Side-chain replacements in a minibinder against a DUF1840 protein

The starting design was an 89-residue minibinder of helices, strands and loops, and it had no reliably modelled position on its target, a DUF1840 domain-containing protein from Betaproteobacteria. However plausible they seem, the structures and binding effects described here were computed, not measured.

Target sequence: MALVIFRSKAAADITMFAENARRIFEILGRPESPRGVITSEQVPDALQQLNAAVEEEKTQLNTGPAGTKNNEPSEPLQARGITFSQRAFPLIEMLRAAQKKGADVTWGT

Starting design: QSDIEVIESAIKLVDNDDYEKLTIIRKMKGLKDGGRDYIVQLMPYEEDSPVKFNLYIFAEEDYYDEEMFFFDNKEDLRKELLKVLKKLQ

Predicted complex (target, then binder):
Amino acid sequence: MALVIFRSKAAADITMFAENARRIFEILGRPESPRGVITSEQVPDALQQLNAAVEEEKTQLNTGPAGTKNNEPSEPLQARGITFSQRAFPLIEMLRAAQKKGADVTWGT
Amino acid sequence: QSDIEVIESAIKLVDNDDYEKLTIIRKMKGLKDGGRDYIVQLMPYEEDSPVKFNLYIFAEEDYYDEEMFFFDNKEDLRKELLKVLKKLQ
């Protein structure tokens, strides 16, 4: 399986499967590329787009019959139950750090 | 710093309620039999909520060999870090 490694001077590297990274690039309106950059000037807009997708998914899961969890949030999740929001979370945190420090976020194999 | 020392340091941070520095992003060997590498990512998932952490452990080689945890209390977070530590020892 192909991996994408995201890097920023503001945070430690993060790694995800290319399939999950593809979904993120779709949300950001960016073409898939083996190398790329979200510049420090682009980071706030990227964060806003990803946060909006997270909130939209959260709303759908809470109102949909298949997405409801019991009120016990400390339970571990199984691999098949991992949501887009959960998979995107490390990149969202990297982007928040990059926004605070005025850094770029890059990827490339 | 060894993988064991990384996990031990994380447990000390939890014991001291020092969550601001609690982050792990590291490739570790030995979490399961067979010598497979796992990426271990521990990060906060809700701003201003000190014990809310996400732990994601996955194998580069196998898309389906993954575990993800969301914690909202100190005891469960500590317990799962201890399980990781025991696997490394």

Each step made one or more replacements in the running best binder, and the resulting variant was compared with that binder.

Step 1. For the binder carrying Glu66→Leu, the predicted association with the target was disfavored relative to the running best. The replacement exchanged a carboxylate on the fourth strand for a hydrophobic side chain. Neither design could be placed reliably, so contacts offered no explanation. The starting design was kept.

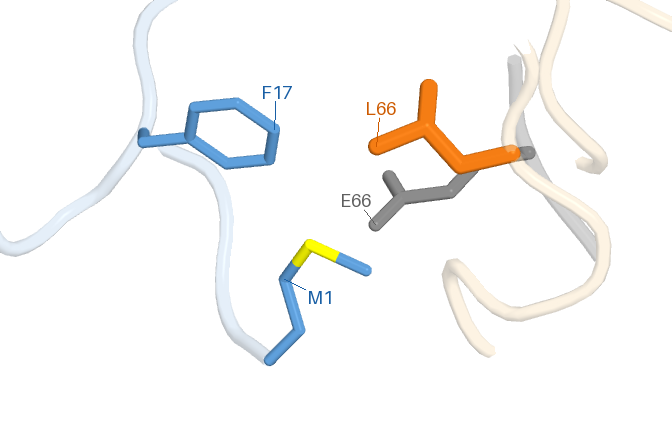
Glu66→Leu, with the earlier binder laid onto the new pose, the old side chain in gray, the new one in orange, and target Met1 and Phe17 in blue. These views use one predicted model apiece and draw its polar contacts as dashes; the text counts only contacts that most of the models share.

Step 2. For the Leu31→Ile and Arg36→Gly variant, the predicted affinity improved greatly. The binder now took up a defined position, yet neither new loop residue touched the target consistently. An indirect effect on loop shape was possible, since glycine permits unusual backbone angles, but neither replacement was tested alone. Both were carried forward.

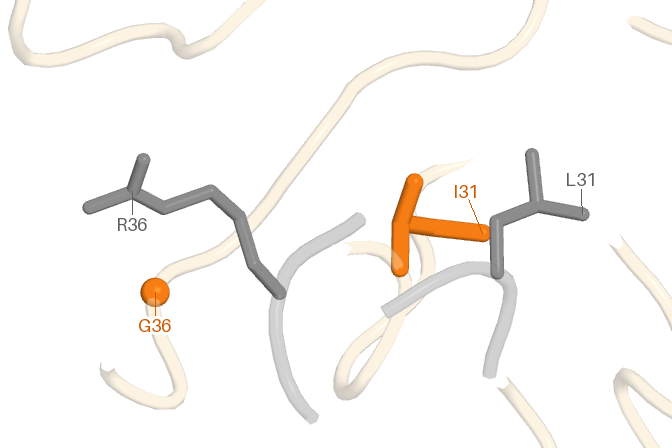
Leu31→Ile and Arg36→Gly, with no target residue near enough to be drawn.

Step 3. The computed effect of Gln41→Ser and Asp76→Glu on binding was strongly negative. Gln41, on the second strand, had hydrogen-bonded to the backbone of target Thr15, while Asp76, in the second helix, had made no lasting contact. The variant had no dependable pose and was dropped. Serine may have been too short to reach the target backbone, though its share of the loss was unknown.

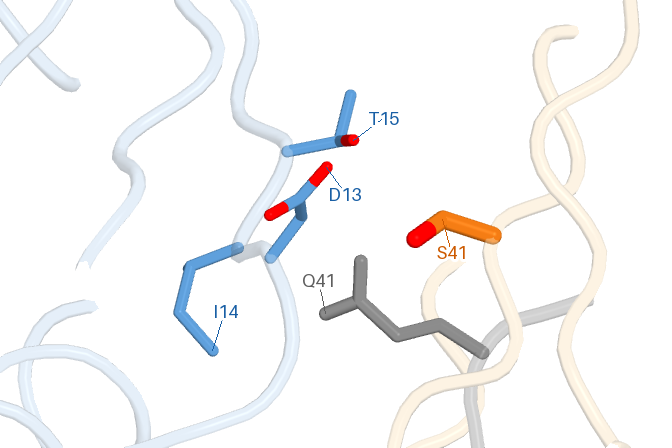
Gln41→Ser beside target Asp13, Ile14 and Thr15.

Step 4. With Tyr45→Asn, Asp48→Gly and Asp76→Glu, the binder's modelled hold on the target was much looser. Loop residue Asp48 had formed salt bridges with target Arg96 and Lys100 and a backbone hydrogen bond to Arg96; glycine kept none of these. On the second strand, Asn45 still lay against target Phe89 and Glu93, while position 76 stayed out of contact. Binder Gln41 and Met43 gained packing on target Ile14, but Met43 left target Ala12 and binder Pro50 left Phe89. Lost charge pairing was one likely contributor.

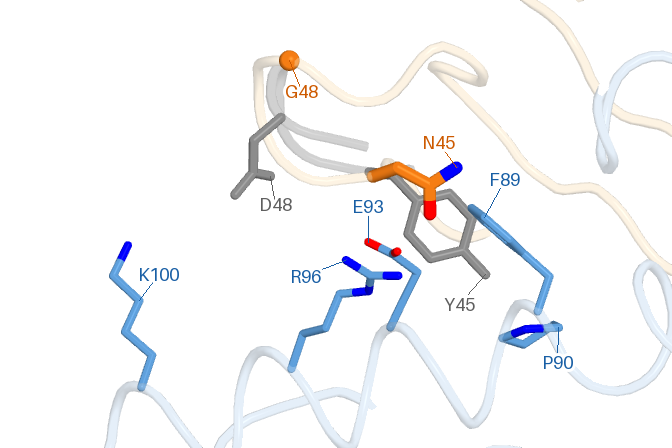
Tyr45→Asn and Asp48→Gly with target Phe89, Glu93, Arg96 and Lys100.

Step 5. Upon Phe58→Met, Glu60→Gln and Glu66→Lys, the complex was predicted to form far less readily. Phe58, on the third strand, had rested on target Thr15 and Phe17, and loop residue Glu60 on target Leu3. Glu66 had packed against target Ile82 and paired with target Arg87. The variant could not be placed with confidence. Repulsion between lysine and arginine was a plausible cause, as was removal of the aromatic ring.

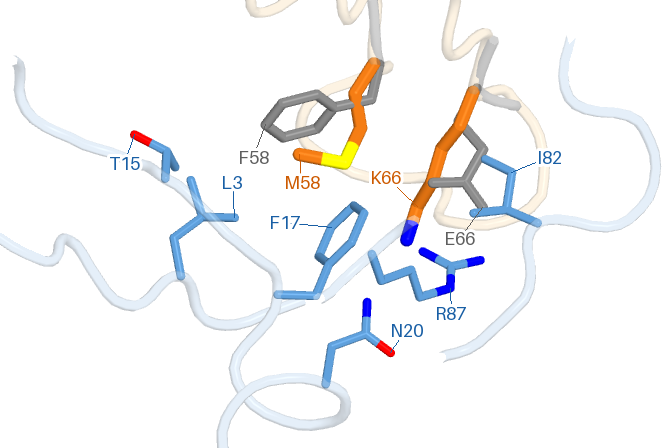
Glu66→Lys and Phe58→Met laid onto the earlier design's pose, near target Thr15, Phe17, Ile82 and Arg87.

Step 6. Carrying Asp48→Asn, Ser49→Asp and Asp72→Phe, the modelled complex appeared less stable than the running best. Neutral Asn48 lost the links to target Arg96 and Lys100. Ser49 had hydrogen-bonded to target Glu93, whereas Asp49 set a like charge beside it, and binder Pro50 came off target Phe89. In another loop, Phe72 only grazed target Asn71, Glu72 and Ser74, as the aspartate had grazed target Pro73. The contacts suggested poorer charge matching at binder positions 48 and 49.

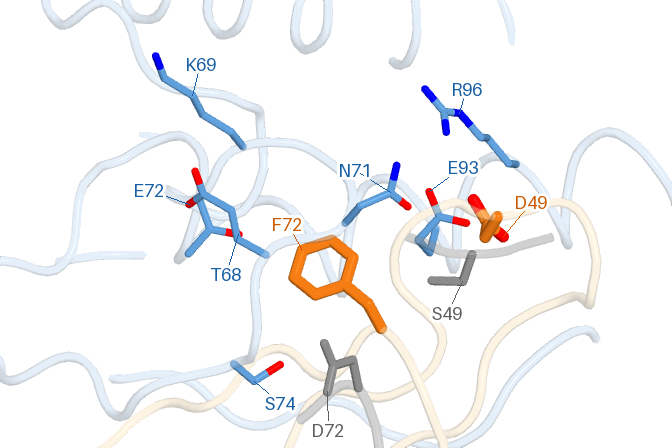
Asp72→Phe and Ser49→Asp with target Asn71, Glu72, Ser74, Glu93 and Arg96.

Step 7. For the binder carrying Ala59→Ile and Tyr63→Leu, the predicted association was heavily disfavored relative to the running best. Loop residue Tyr63 had lain against target Met1 and Phe17 and hydrogen-bonded to target Asn20, while Ala59, on the third strand, had just brushed Phe17. Neither new side chain held a contact. The binder shifted, and its Met68 settled against target Arg87. Either added bulk at 59 or the loss of the polar ring at 63 could have displaced it.

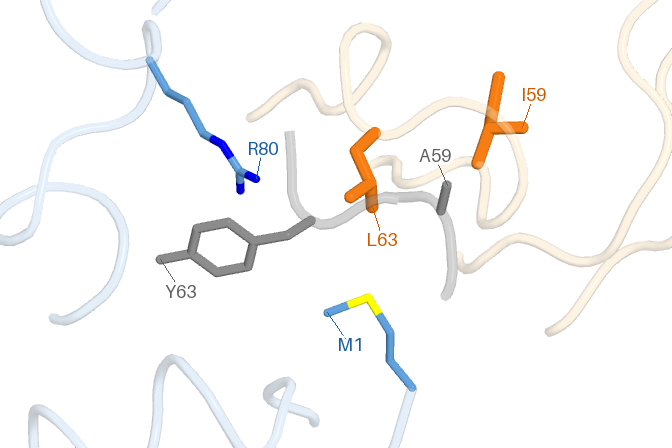
Tyr63→Leu and Ala59→Ile, with the earlier binder laid onto the new pose, near target Met1 and Arg80.

Step 8. For the Asp48→Tyr and Phe70→Met variant, the computed affinity declined. Tyr48 gave up target Arg96 and Lys100 for a glancing touch on target Glu93. On the fourth strand, Phe70 had spanned target Leu77, Gln86 and Phe89, but methionine reached only Phe89. Binder Ser49 and Pro50 also lost their partners. Both the missing charge and the narrower packing probably mattered.

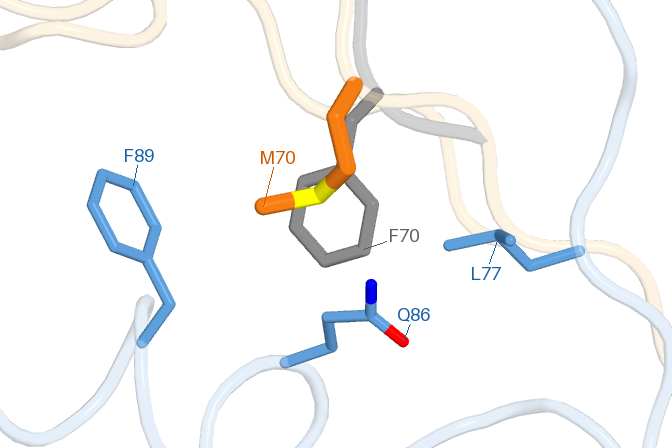
Phe70→Met among target Leu77, Gln86 and Phe89.

Step 9. The predicted effect of Asp48→Glu, Tyr63→Pro and Asp76→Glu on binding was strongly negative. Glu48 kept the charge yet made no persistent contact, suggesting that side-chain length mattered too. Pro63 still met target Met1 and Phe17 but lacked the bond to target Asn20, and position 76 remained uninvolved. Binder Tyr45 and Ser49 both lost target Glu93. A new salt bridge from binder Glu47 to target Lys100, and a move of binder Met43 from target Ala12 to Ile14, did not appear to compensate.

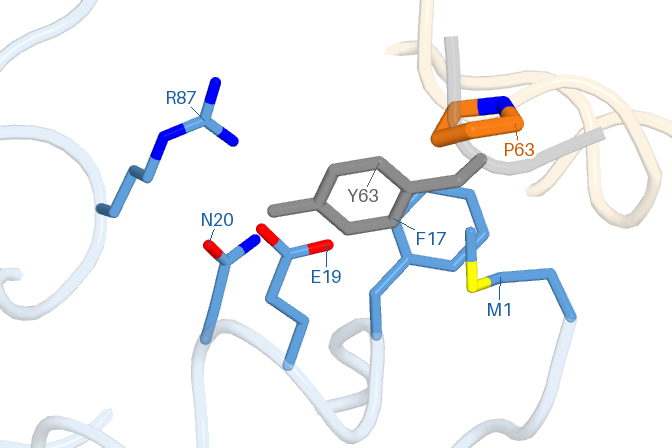
Tyr63→Pro near target Met1, Phe17, Glu19 and Asn20.

Step 10. With Glu60→Ser, Glu66→Asp and Phe69→Gln, the binder's expected hold was much looser. Ser60 left target Leu3 and only skimmed target Met1 and Phe17. Asp66 preserved the salt bridge to target Arg87 but no longer packed against target Ile82. Position 69, on the fourth strand, had no stable contact before or after, and binder Met43 gained target Ile14. The shorter side chains may have cost useful packing, although an effect of Gln69 on the fold could not be excluded.

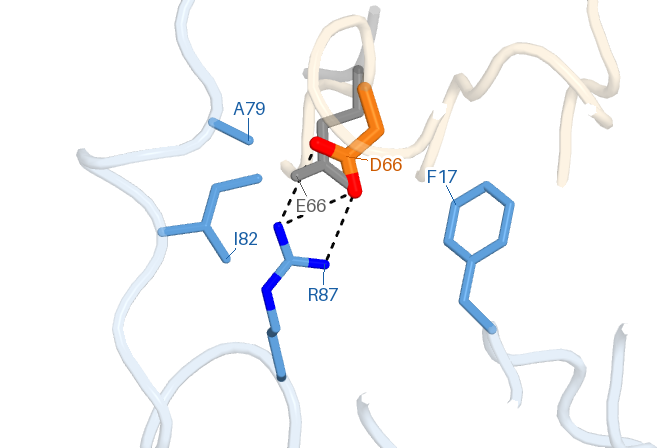
Glu66→Asp with target Phe17, Ala79, Ile82 and Arg87.

Step 11. Upon Pro44→Ala, Tyr63→Asn and Asp72→Asn, the complex was predicted to form more readily. Asn63 stayed against target Met1 and Phe17 and hydrogen-bonded to target Glu19 in place of Asn20. Unlike leucine or proline, it combined packing with a polar bond, which may be what this site required. Ala44 and Asn72 had no regular partners on the target, though removing proline could have steadied the second strand. Credit could not be divided, and all three were carried forward.

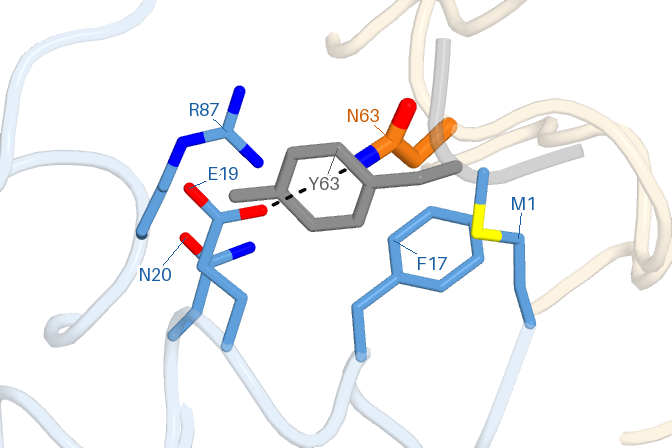
Tyr63→Asn near target Met1, Phe17, Glu19 and Asn20.

Step 12. Carrying Ile25→Asn, the modelled complex appeared more stable than the running best. On the first strand, isoleucine had simply leaned on target Ala12 and Asp13. Asparagine instead hydrogen-bonded to the backbone of Asp13 and to target Thr15. An amide can both donate and accept hydrogen bonds, which probably suited this polar stretch better than a hydrocarbon did. The gain belonged to this replacement alone, and it was carried forward.

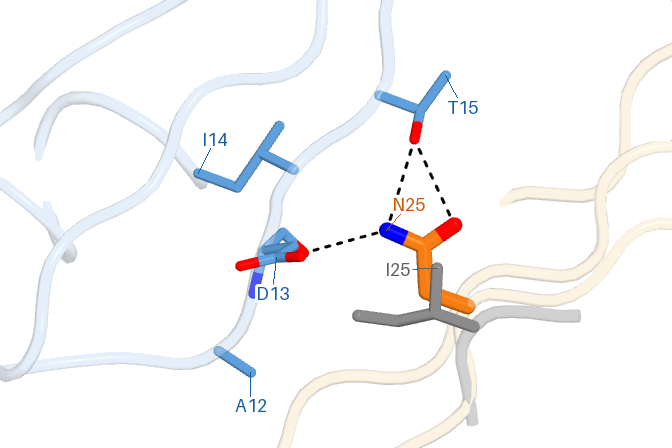
Ile25→Asn beside target Ala12, Asp13, Ile14 and Thr15.

Step 13. For the binder carrying Gln41→Arg and Glu67→Asp, the predicted association was strongly disfavored relative to the running best. Arg41 retained the bond to the backbone of target Thr15, but binder Asn25 lost its bond to target Asp13. On the fourth strand, Asp67 gave up only a faint contact with target Gln78. The larger arginine may have disturbed Asn25, but the contacts did not fully explain so large a loss.

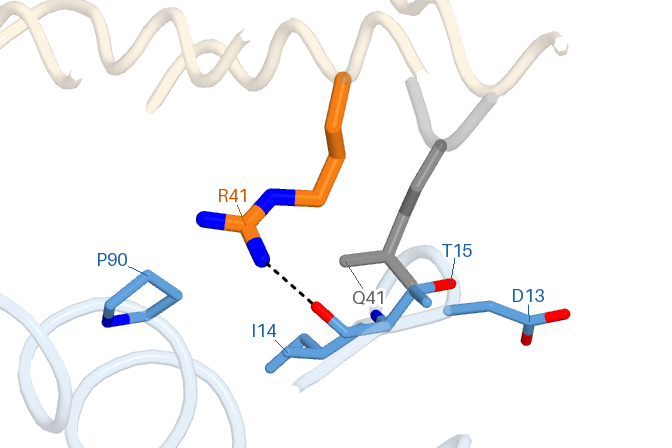
Gln41→Arg with target Asp13, Ile14, Thr15 and Pro90.

Step 14. For the Ser49→Tyr, Glu60→Ile and Phe70→Tyr variant, the predicted affinity declined. Ile60 still touched target Leu3, and Tyr70 kept the ring's packing while adding a hydrogen bond to the backbone of target Gln86. Tyr49, however, lost the bond to target Glu93. Binder Asp48, Pro50 and Met43 also parted from target Lys100, Phe89 and Ala12, respectively. The pattern suggested that a bulky residue at 49 had unsettled its loop.

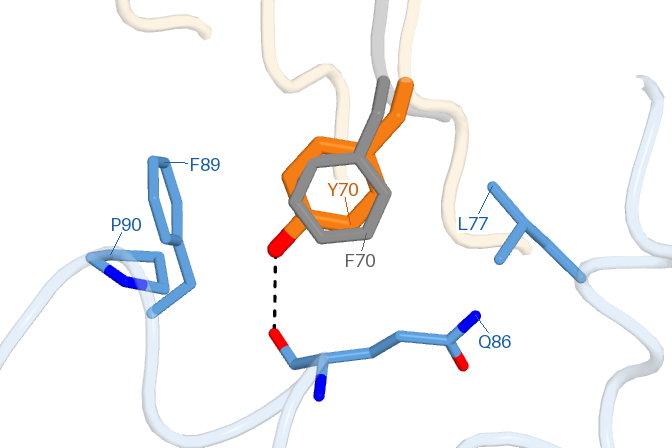
Phe70→Tyr among target Leu77, Gln86, Phe89 and Pro90.

Step 15. The computed effect of Tyr45→Ile on binding was negative. Isoleucine still met target Phe89 and Glu93, but binder Asp48 lost target Lys100 and binder Ser49 lost Glu93. Binder Met43 moved from target Ala12 to Pro90, while binder Thr23 and Asn25 gained packing on target Ala12 and Asp13, respectively. A flat ring at 45 may have supported the adjacent loop in a way that a branched side chain could not.

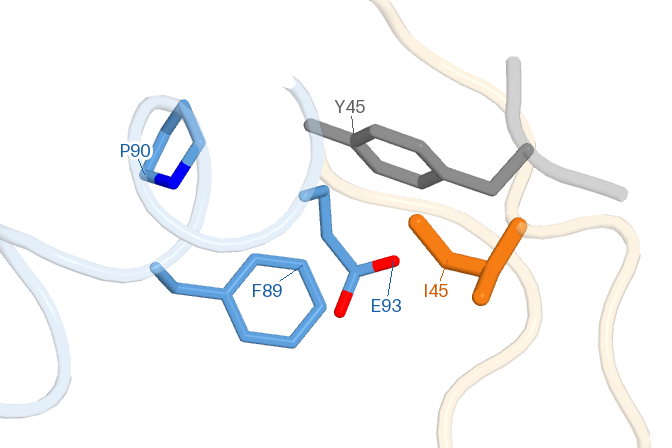
Tyr45→Ile beside target Phe89, Pro90 and Glu93.

Step 16. With Phe58→Tyr, the binder's modelled hold was looser. The ring stayed on target Phe17, but packing against target Thr15 gave way to a hydrogen bond with its backbone. A hydroxyl must shed water to enter an interface, and here the new bond may not have repaid that cost and the lost packing.

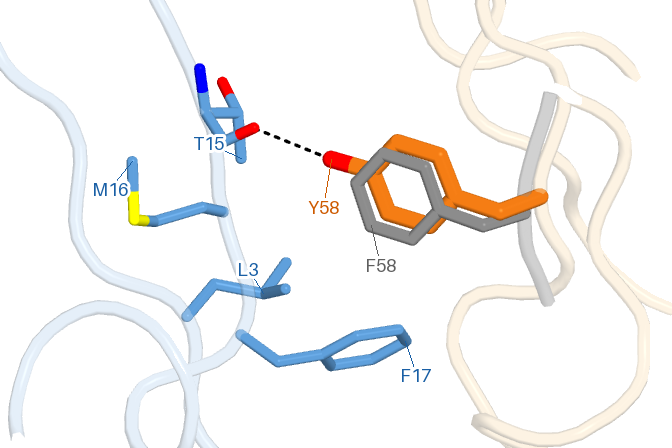
Phe58→Tyr with target Leu3, Thr15, Met16 and Phe17.

Step 17. Upon Met43→Asn, the complex was predicted to form about as readily. Methionine, on the second strand, had rested on target Ala12, whereas asparagine made only marginal contact with target Ala12 and Ile14. That packing therefore seemed to contribute little. The running best kept Met43.

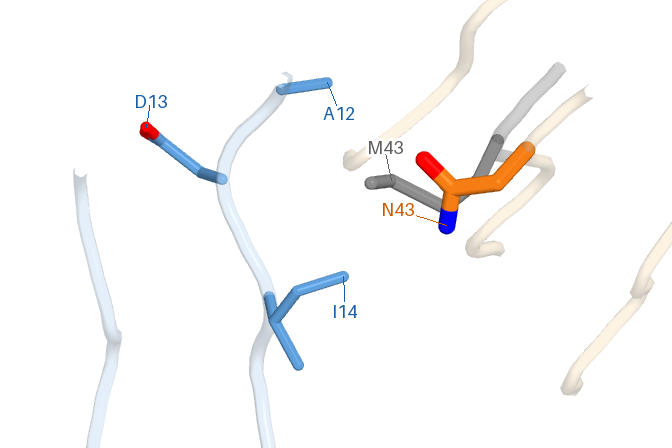
Met43→Asn beside target Ala12, Asp13 and Ile14.

Step 18. Carrying Glu66→Ala, the modelled complex appeared less stable than the running best. Alanine lost both the packing on target Ile82 and the salt bridge with target Arg87, and binder Glu60 left target Leu3. A backbone hydrogen bond joined Ala66 to target Ala79, and binder Asn63 and Glu67 bonded to target Arg87 and Gln78, respectively. These apparently could not substitute for glutamate's combination of reach and charge.

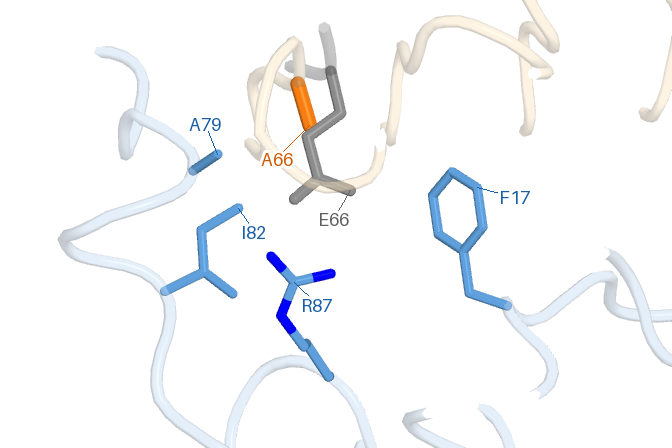
Glu66→Ala with target Phe17, Ala79, Ile82 and Arg87.

Step 19. For the binder carrying Tyr45→Phe, the predicted association was on par with the running best. Phenylalanine covered target Phe89 and Glu93 and also reached target Pro90, while binder Glu46 gained a salt bridge with target Lys100. Set beside the isoleucine result, this suggested that the ring mattered more than its hydroxyl. Tyr45 was retained.

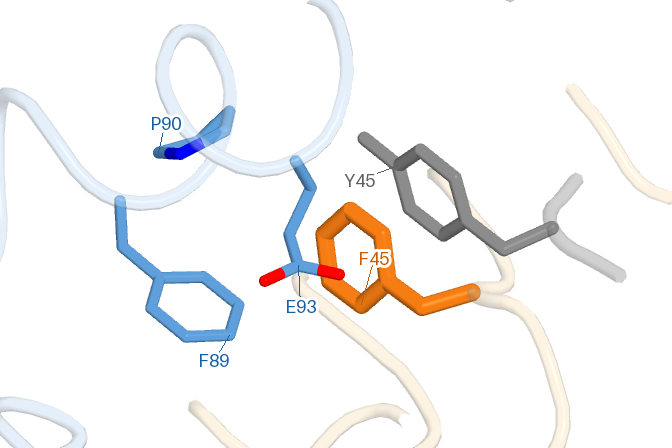
Tyr45→Phe beside target Phe89, Pro90 and Glu93.

The best design overall emerged from step 12 and carried Ile25→Asn, Leu31→Ile, Arg36→Gly, Pro44→Ala, Tyr63→Asn and Asp72→Asn. Its predicted binding was far better than that of the starting design, and its interface was modelled with confidence.

Final design: QSDIEVIESAIKLVDNDDYEKLTINRKMKGIKDGGGDYIVQLMAYEEDSPVKFNLYIFAEEDNYDEEMFFFNNKEDLRKELLKVLKKLQ

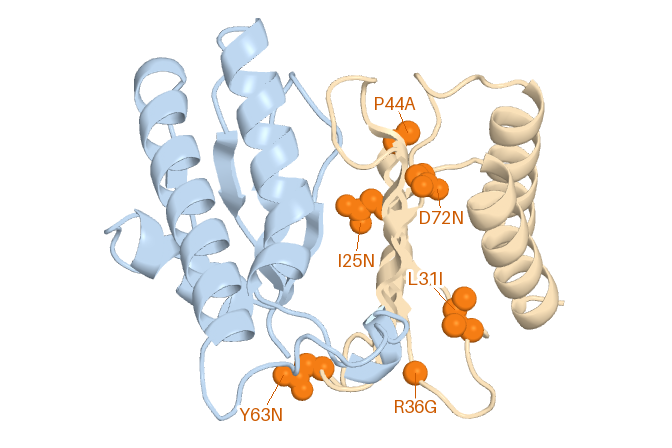
The whole final complex, with the target in pale blue, the binder in pale orange, and side chains that differ from the start as orange spheres.

Along target residues 13 to 15, the predictions favored neutral amides that hydrogen-bonded to the backbone, supplied by binder Asn25 and Gln41. Around target Phe17, they favored a plain aromatic ring at binder position 58 and a residue at 63, such as asparagine, that could both pack and hydrogen-bond. Against target Phe89, they favored aromatic rings at binder positions 45 and, less certainly, 70. Binder Pro50, Val51, Tyr56, Glu60 and Met68 added further contacts, though none was tested alone, and position 43 tolerated a smaller, polar residue.

At the charged sites, the predictions favored binder Glu66 opposite target Arg87 and Ile82, binder Asp48 opposite target Arg96 and Lys100, and a small neutral donor, binder Ser49, beside target Glu93. They argued against shortening Glu66, adding a hydroxyl at 58 or removing the ring at 45. Evidence from combined replacements also argued against altering Asp48 or Gln41 and against bulk or negative charge at 49, and it supported keeping Ile31 and Gly36 together, although neither held a contact with the target.